Researcher: A helix-borne tryptophan stands out at this site on the target, a GNAT family acetyltransferase from Bacteroidales.

The target sequence is: MYPIKLQKTGMLTIQKVTVADCELINKMAGEVFPATYKEILSPEQLDYMMDWMYAPENIRKQMEEEGHVYFIAYKEGKPCGYVSVQQQEKDIFHLQKIYVLPHFQGSHCGSFLFKEAIKYIKEIHPEPCLMELNVNRNNKALQFYQHMGMRKLREGDFPIGNGYYMNDYIMGLDI

The starting nanobody is: QVQLQESGGGLVQPGGSLRLSCAASGTRVYRNGMGWYRQAPGKERELVASIFYLGNTKYAESVEGRFTISRDNVKNTLYLQMNSLKPEDTAMYYCRDEDLDSWGQGTQVTVSS

Modelled complex:
């Protein structure tokens, strides 16, 4: 079991969450996900994705059945962002979600979440492995991931149903 | 070489449950869209359920609420949980890698009244 410890990194803390927190994740996603993608994706695609991606029951299924592990970061006791990871293969992990609430953007919350995800992966998997993530080609976060040392592994236009696509880079980091 | 092998079919009474498995090799179930299809005697093969790139799912109207598609990425296996089975669900069930257009050999599901 991964122990969650309070860490003093500029008033940021992190907590591994359980299925009891699915409503909190849904609330945070409702604030951050549309704001992140409104200039990249159509409103219709955003509604489609929010409906299935962040419904609390679907978050629960991710955690209980699909092996997703979520963490919430707090700044001075207030939720400021979340991250989730999932093992894909023996030596491949995927950073499925990483988001910072709008009024906490421009702080160190994003890099904190990124580093805490790596720390967790290394604790449960000390051997060398690859951490991947998907990022839309037009998402400003691409520069952040490159700054954190990630490289592009591949790209594609990936169908997600209803005639919608994600136009993504797949980024990787050896850890 | 992509190979998909279905299992878990069989004879079941109406109202019963089955879980189908599709073991994959030469491809990864999480990298591509995956689907379950079925073909009843004398009918065309039809889509039953899809799981897409981001893990979201879609179902045929006739099975929505009763069937659940899922995958285990580490085991590289696709699943179809079938609950509340009806005689109309009797068919050969196939898994498919949608991006590579690769099919399994099928597993028979028979729901007898």
């Amino acid at each position: 079991m991964y122990p969650i410890k309070l860490q003093k990194t500029g008033m940021l803390t992190i907590q591994k969450v359980t299925v009891a927190d699915c409503e909190l994740i849904n609330k945070m996603a409702g604030e951050v996900f549309p704001a992140t993608y409104k200039e990249i994706l159509s409103p219709e695609q955003l509604d489609y994705m929010m409906d299935w991606m962040y419904a609390p029951e679907n978050i629960r299924k991710q955690m209980e059945e699909e092996g997703h592990v979520y963490f919430i970061a707090y700044k001075e006791g207030k939720p400021c962002g979340y991250v989730s990871v999932q093992q894909q293969e023996k030596d491949i992990f995927h950073l499925q979600k990483i988001y910072v609430l709008p009024h906490f953007q421009g702080s160190h919350c994003g890099s904190f979440l990124f580093k805490e995800a790596i720390k967790y992966i290394k604790e449960i998997h000390p051997e060398p492995c690859l951490m991947e993530l998907n990022v839309n080609r037009n998402n400003k976060a691409l520069q952040f991931y490159q700054h954190m040392g990630m490289r592009k592994l591949r790209e594609g236009d990936f169908p997600i149903g209803n005639g919608y696509y994600m136009n993504d880079y797949i980024m990787g980091l050896d850890i | 070489q992509v190979q998909l092998q279905e299992s878990g079919g069989g004879l079941v009474q109406p109202g019963g449950s089955l879980r189908l498995s599709c073991a994959a090799s030469g491809t990864r179930v999480y990298r591509n869209g995956m689907g379950w299809y079925r073909q009843a005697p004398g009918k065309e093969r039809e889509l039953v359920a899809s799981i897409f790139y981001l893990g979201n799912t879609k179902y045929a109207e006739s099975v929505e609420g009763r069937f659940t598609i899922s995958r285990d990425n580490v085991k590289n296996t696709l699943y179809l949980q079938m609950n509340s089975l009806k005689p109309e669900d009797t068919a050969m069930y196939y898994c498919r890698d949608e991006d590579l257009d690769s099919w399994g050999q099928g597993t028979q599901v028979t729901v007898s009244s």

How do they meet?

Modeller: With each chain numbered sequentially, not by an antibody scheme, that tryptophan is Trp52. The binder's CDR2 lies against it and target Phe158 and Ile160, while CDR1 and nearby framework residues meet a target strand at Gln87, Gln88 and Glu89. All structures and effects of edits here are computed predictions, not measurements.

Researcher: What does p.Tyr53Gln do in CDR2?

Modeller: Binder Tyr53 hydrogen-bonds to target Asn134 and Asp168 and rests against Phe158 and Ile160. The mutant scores above the start and becomes the parent sequence. Glutamine keeps only the Phe158 contact, and binder Arg28 loses its salt bridge to target Glu89. However, binder Leu54 now reaches Phe158 and binder Asn56 leans on Ile160, so a slimmer side chain may let its neighbours settle.

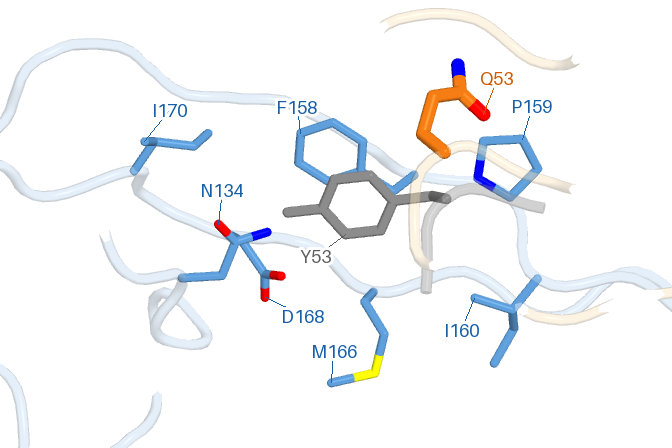
The edit p.Tyr53Gln near target Asn134, Phe158 and Asp168, with the old side chain gray, the new one orange and target residues blue. Dashes in these pictures mark polar contacts in a single prediction; the text goes by what most predictions agree on, which may be fewer bonds.

Researcher: And p.Leu54Ile, next door?

Modeller: Binder Leu54 sits among target Trp52, Phe158, Ile160 and Met166. This mutant scores below the parent sequence. Isoleucine retains just Trp52 and Ile160, perhaps because branching nearer the backbone fits this hydrophobic patch less well.

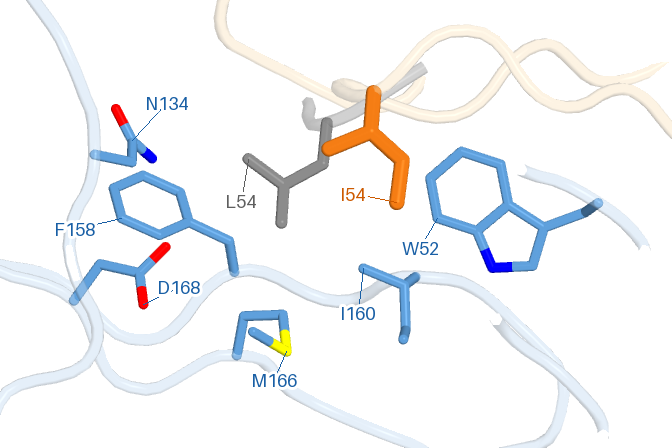
The edit p.Leu54Ile among target Trp52, Phe158, Ile160 and Met166.

Researcher: What about p.Leu54Trp?

Modeller: It replaces the same leucine in that patch, and scores below the parent sequence. Tryptophan touches target Trp52, Ile160 and Met166 but misses Phe158, suggesting that shape matters more than bulk.

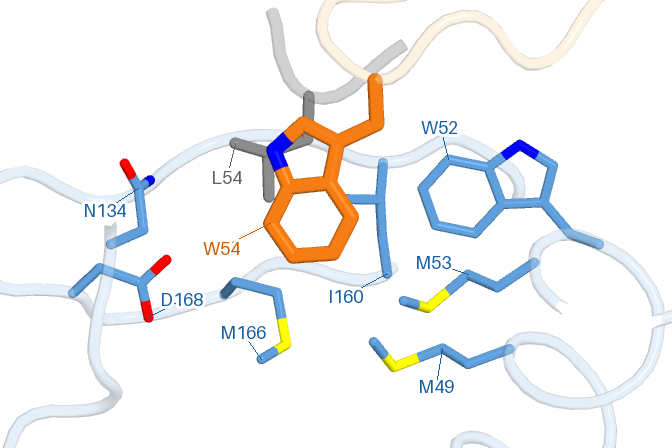
The edit p.Leu54Trp with target Trp52, Ile160 and Met166.

Researcher: How does p.Tyr30Thr fare in CDR1?

Modeller: Binder Tyr30 lies along target Gln88 and Glu89, hydrogen-bonding to the latter. The mutant scores far below the parent sequence and has no reliable predicted placement. Threonine is probably too short to cover the strand and reach the carboxylate.

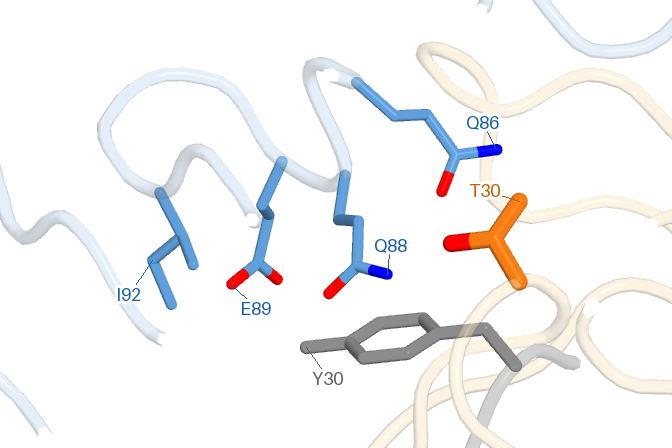
The edit p.Tyr30Thr beside target Gln88 and Glu89.

Researcher: And p.Gly55Val in CDR2?

Modeller: Binder Gly55 only grazes target Trp52. With valine, the design scores far below the parent sequence, and its docking becomes uncertain. The loop may need glycine's unusual backbone angles, or lack room for a side chain.

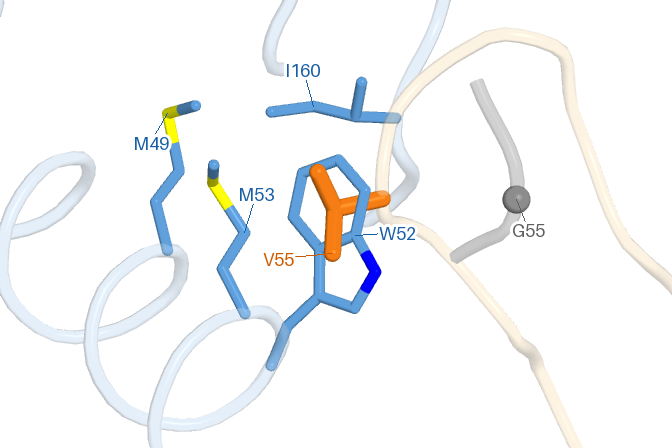
The edit p.Gly55Val laid onto the earlier pose, near target Trp52 and Ile160.

Researcher: What happens with p.Arg28Gly?

Modeller: Binder Arg28, in CDR1, rests against target Glu89. The mutant scores far below the parent sequence, with no trustworthy arrangement of the complex. Glycine removes a positive charge beside an acid and could also loosen the loop.

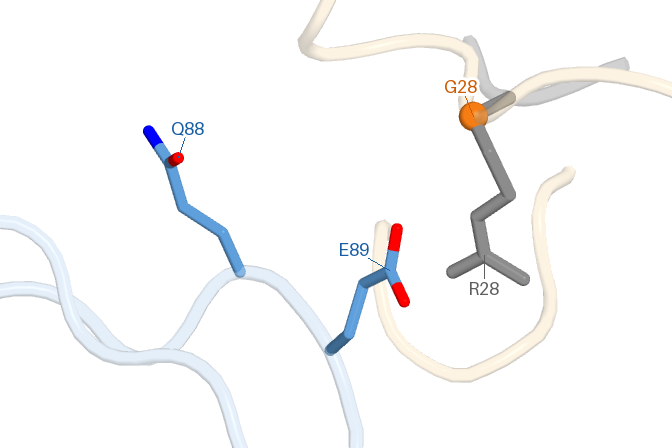
The edit p.Arg28Gly near target Gln88 and Glu89.

Researcher: What about p.Gln53Phe?

Modeller: Binder Gln53 contacts target Phe158. Phenylalanine here scores far below the parent sequence, and the binder cannot be placed with confidence. Since the original tyrosine docks and differs only by a hydroxyl, this position seems to need a polar tip.

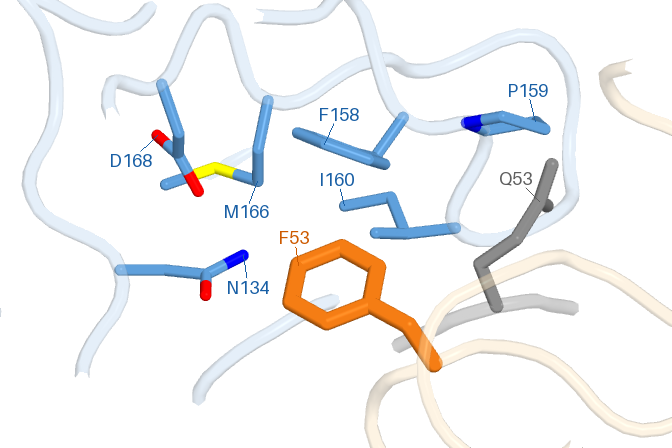
The edit p.Gln53Phe with target Asn134, Phe158 and Asp168.

Researcher: And p.Arg31Asn in CDR1?

Modeller: Binder Arg31 sits near target Arg154, another positive charge. The mutant scores far below the parent sequence. The binder shifts, asparagine merely brushes target Gln88 and Phe158, and binder Tyr30 loses its hold on the strand. Arginine may help position CDR1, outweighing any repulsion.

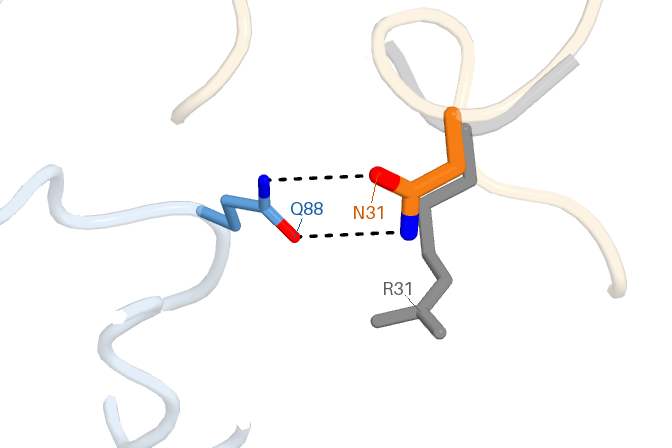
The edit p.Arg31Asn near target Gln88, with the old binder laid onto the new pose.

Researcher: What does p.Gly55Leu do?

Modeller: It replaces the glycine that skims target Trp52, and scores far below the parent sequence. No dependable pose emerges. As with valine, crowding or backbone strain is plausible.

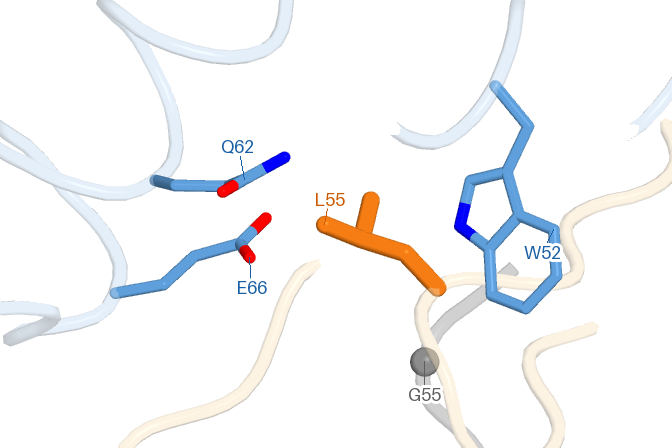
The edit p.Gly55Leu laid onto the earlier pose, with target Trp52, Gln62 and Glu66.

Researcher: And p.Gln53Leu?

Modeller: Swapping out the glutamine that lies against target Phe158 gives a mutant scoring far below the parent sequence. The binder moves, the new leucine meets target Ile160, and binder Leu54 trades target Phe158 and Met166 for Met53. This again suggests that a purely hydrophobic side chain is unsuitable here.

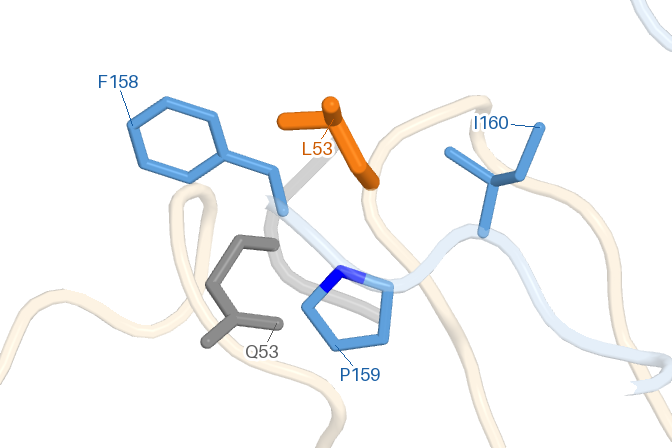
The edit p.Gln53Leu beside target Phe158, Pro159 and Ile160.

Researcher: How about p.Leu54Tyr?

Modeller: The leucine touches target Trp52, Phe158, Ile160 and Met166. This mutant scores above the parent sequence and takes its place. Tyrosine keeps those contacts and adds hydrogen bonds to target Asn134 and Asp168, while binder Arg28 regains its salt bridge. A ring tipped with a hydroxyl appears to suit a hydrophobic patch with a polar edge.

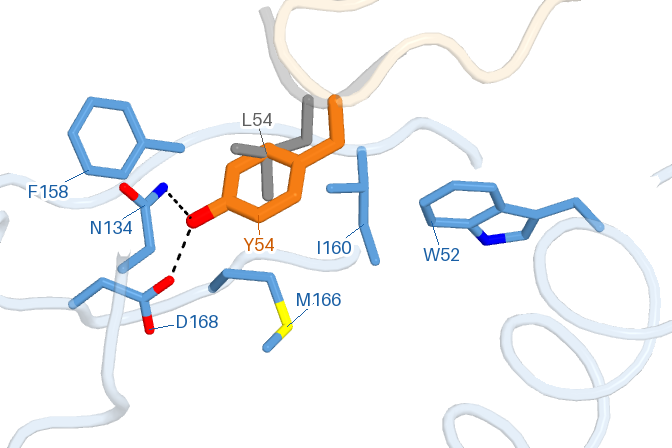
The edit p.Leu54Tyr among target Trp52, Asn134, Phe158 and Asp168.

Researcher: What follows from p.Tyr54Lys?

Modeller: Binder Tyr54 spans that patch and its polar edge. Lysine scores far below the new parent sequence. In a shifted pose it touches only target Trp52, and binder Tyr30 lets go of target Glu89. A flexible, charged chain probably cannot replace the ring's packing.

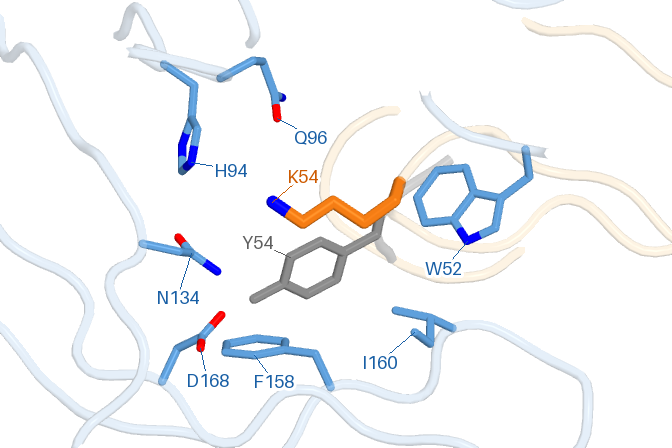
The edit p.Tyr54Lys with target Trp52, Phe158 and Asp168.

Researcher: And p.Tyr54His?

Modeller: It replaces the same tyrosine, bonded to target Asn134 and Asp168, and scores far below the parent sequence. Histidine keeps only target Trp52 and Ile160, and is likely too short for those bonds. Like isoleucine, tryptophan and lysine, it misses Phe158.

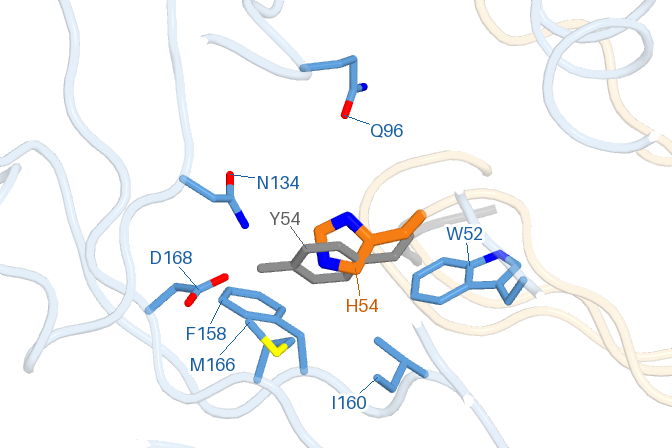
The edit p.Tyr54His with target Trp52, Asn134, Ile160 and Asp168.

Researcher: What does p.Asn56Asp do in CDR2?

Modeller: Binder Asn56 nestles against target Trp52 and Ile160, hydrogen-bonding to Tyr48 and the Ile160 backbone. The mutant scores far below the parent sequence and lacks a credible pose. Aspartate has a similar shape, so the likely costs are the lost amide donor and a charge beside hydrophobic residues.

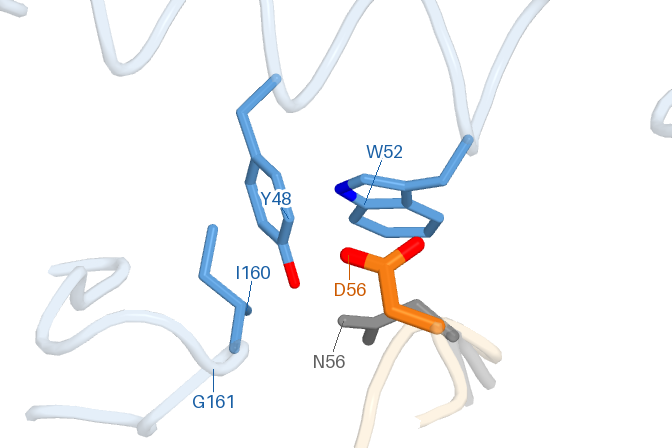
The edit p.Asn56Asp laid onto the earlier pose, near target Tyr48, Trp52 and Ile160.

Researcher: And p.Asn56Val?

Modeller: This replaces the same amide linking target Tyr48 and Ile160, and scores below the parent sequence. Valine still touches target Trp52 and Ile160 but forms neither hydrogen bond. Binder Phe52 also leaves target Ile160 and Gly161, and binder Lys58 loses its bond to target Asn162. Packing alone seems only a partial substitute.

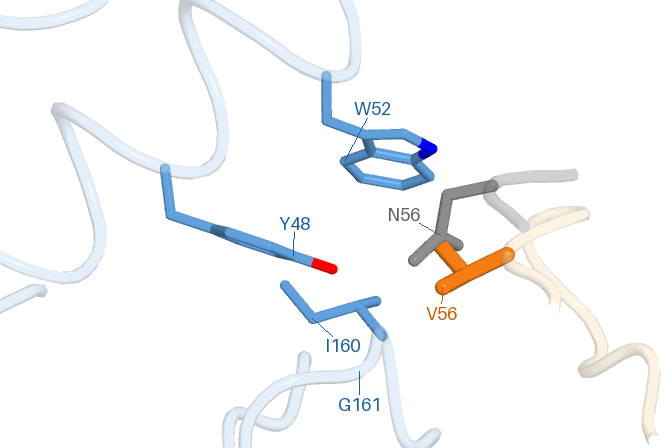
The edit p.Asn56Val near target Tyr48, Trp52, Ile160 and Gly161.

Researcher: What about p.Gly33Leu in CDR1?

Modeller: Binder Gly33 has no consistent contact with the target. The mutant scores above the parent sequence and is kept. Leucine just brushes target Pro159, binder Lys58 comes to rest on target Tyr48, and binder Tyr54 loses its bond to target Asn134. These contacts do not clearly explain the gain.

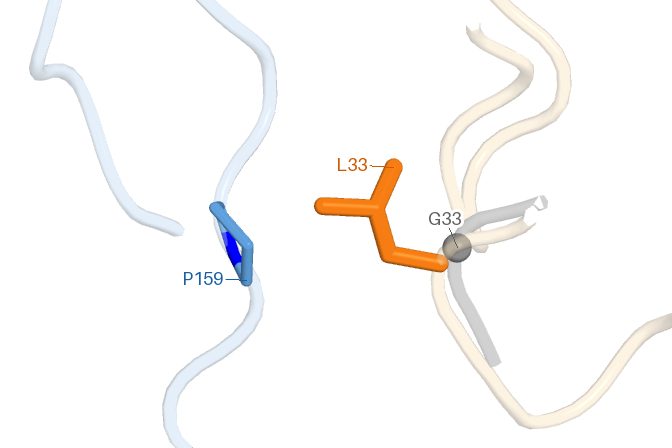
The edit p.Gly33Leu beside target Pro159.

Researcher: Which design is best overall?

Modeller: The one carrying p.Gly33Leu + p.Tyr53Gln + p.Leu54Tyr, which scores far above the start and has a confidently predicted interface.

Its sequence is: QVQLQESGGGLVQPGGSLRLSCAASGTRVYRNLMGWYRQAPGKERELVASIFQYGNTKYAESVEGRFTISRDNVKNTLYLQMNSLKPEDTAMYYCRDEDLDSWGQGTQVTVSS

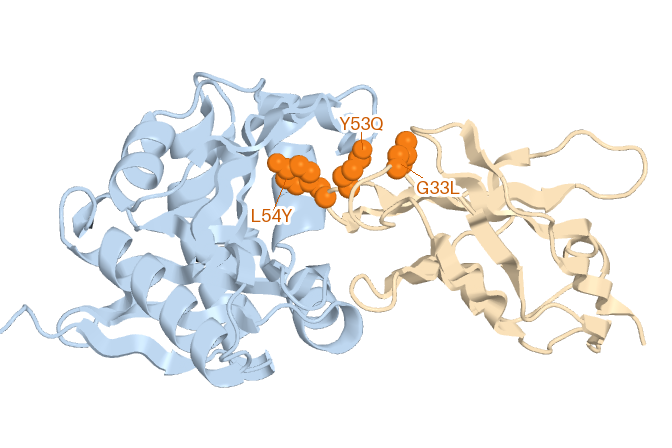
The whole final complex, with the target pale blue, the binder pale orange and side chains that differ from the start as orange spheres.

Researcher: So what does this target want from a binder?

Modeller: In CDR2, the predictions favor tyrosine at 54, its ring among target Trp52, Phe158, Ile160 and Met166 and its hydroxyl reaching Asp168. Around it they favor a polar glutamine at 53, glycine at 55, and a neutral amide at 56 for target Tyr48 and the Ile160 backbone. Binder Phe52 covers target Pro159 through Gly161, and binder Lys58 meets target Tyr48 and Asn162.

In CDR1, they favor a positive Arg28 and an aromatic, hydrogen-bonding Tyr30 against target Glu89, with framework Asn73 and Val74 on the same strand. They also favor leucine over glycine at 33, and keeping Arg31, which ends up in a salt bridge with target Glu132.

They disfavor shortening binder residues 28, 30 or 31, purely hydrophobic side chains at 53, bulk at 55, aspartate or valine at 56, and replacements at 54 that give up target Phe158. A new contact alone is a poor guide: a salt bridge from binder framework Arg71 to target Glu66 appears in several mutants, and each scores below its parent sequence.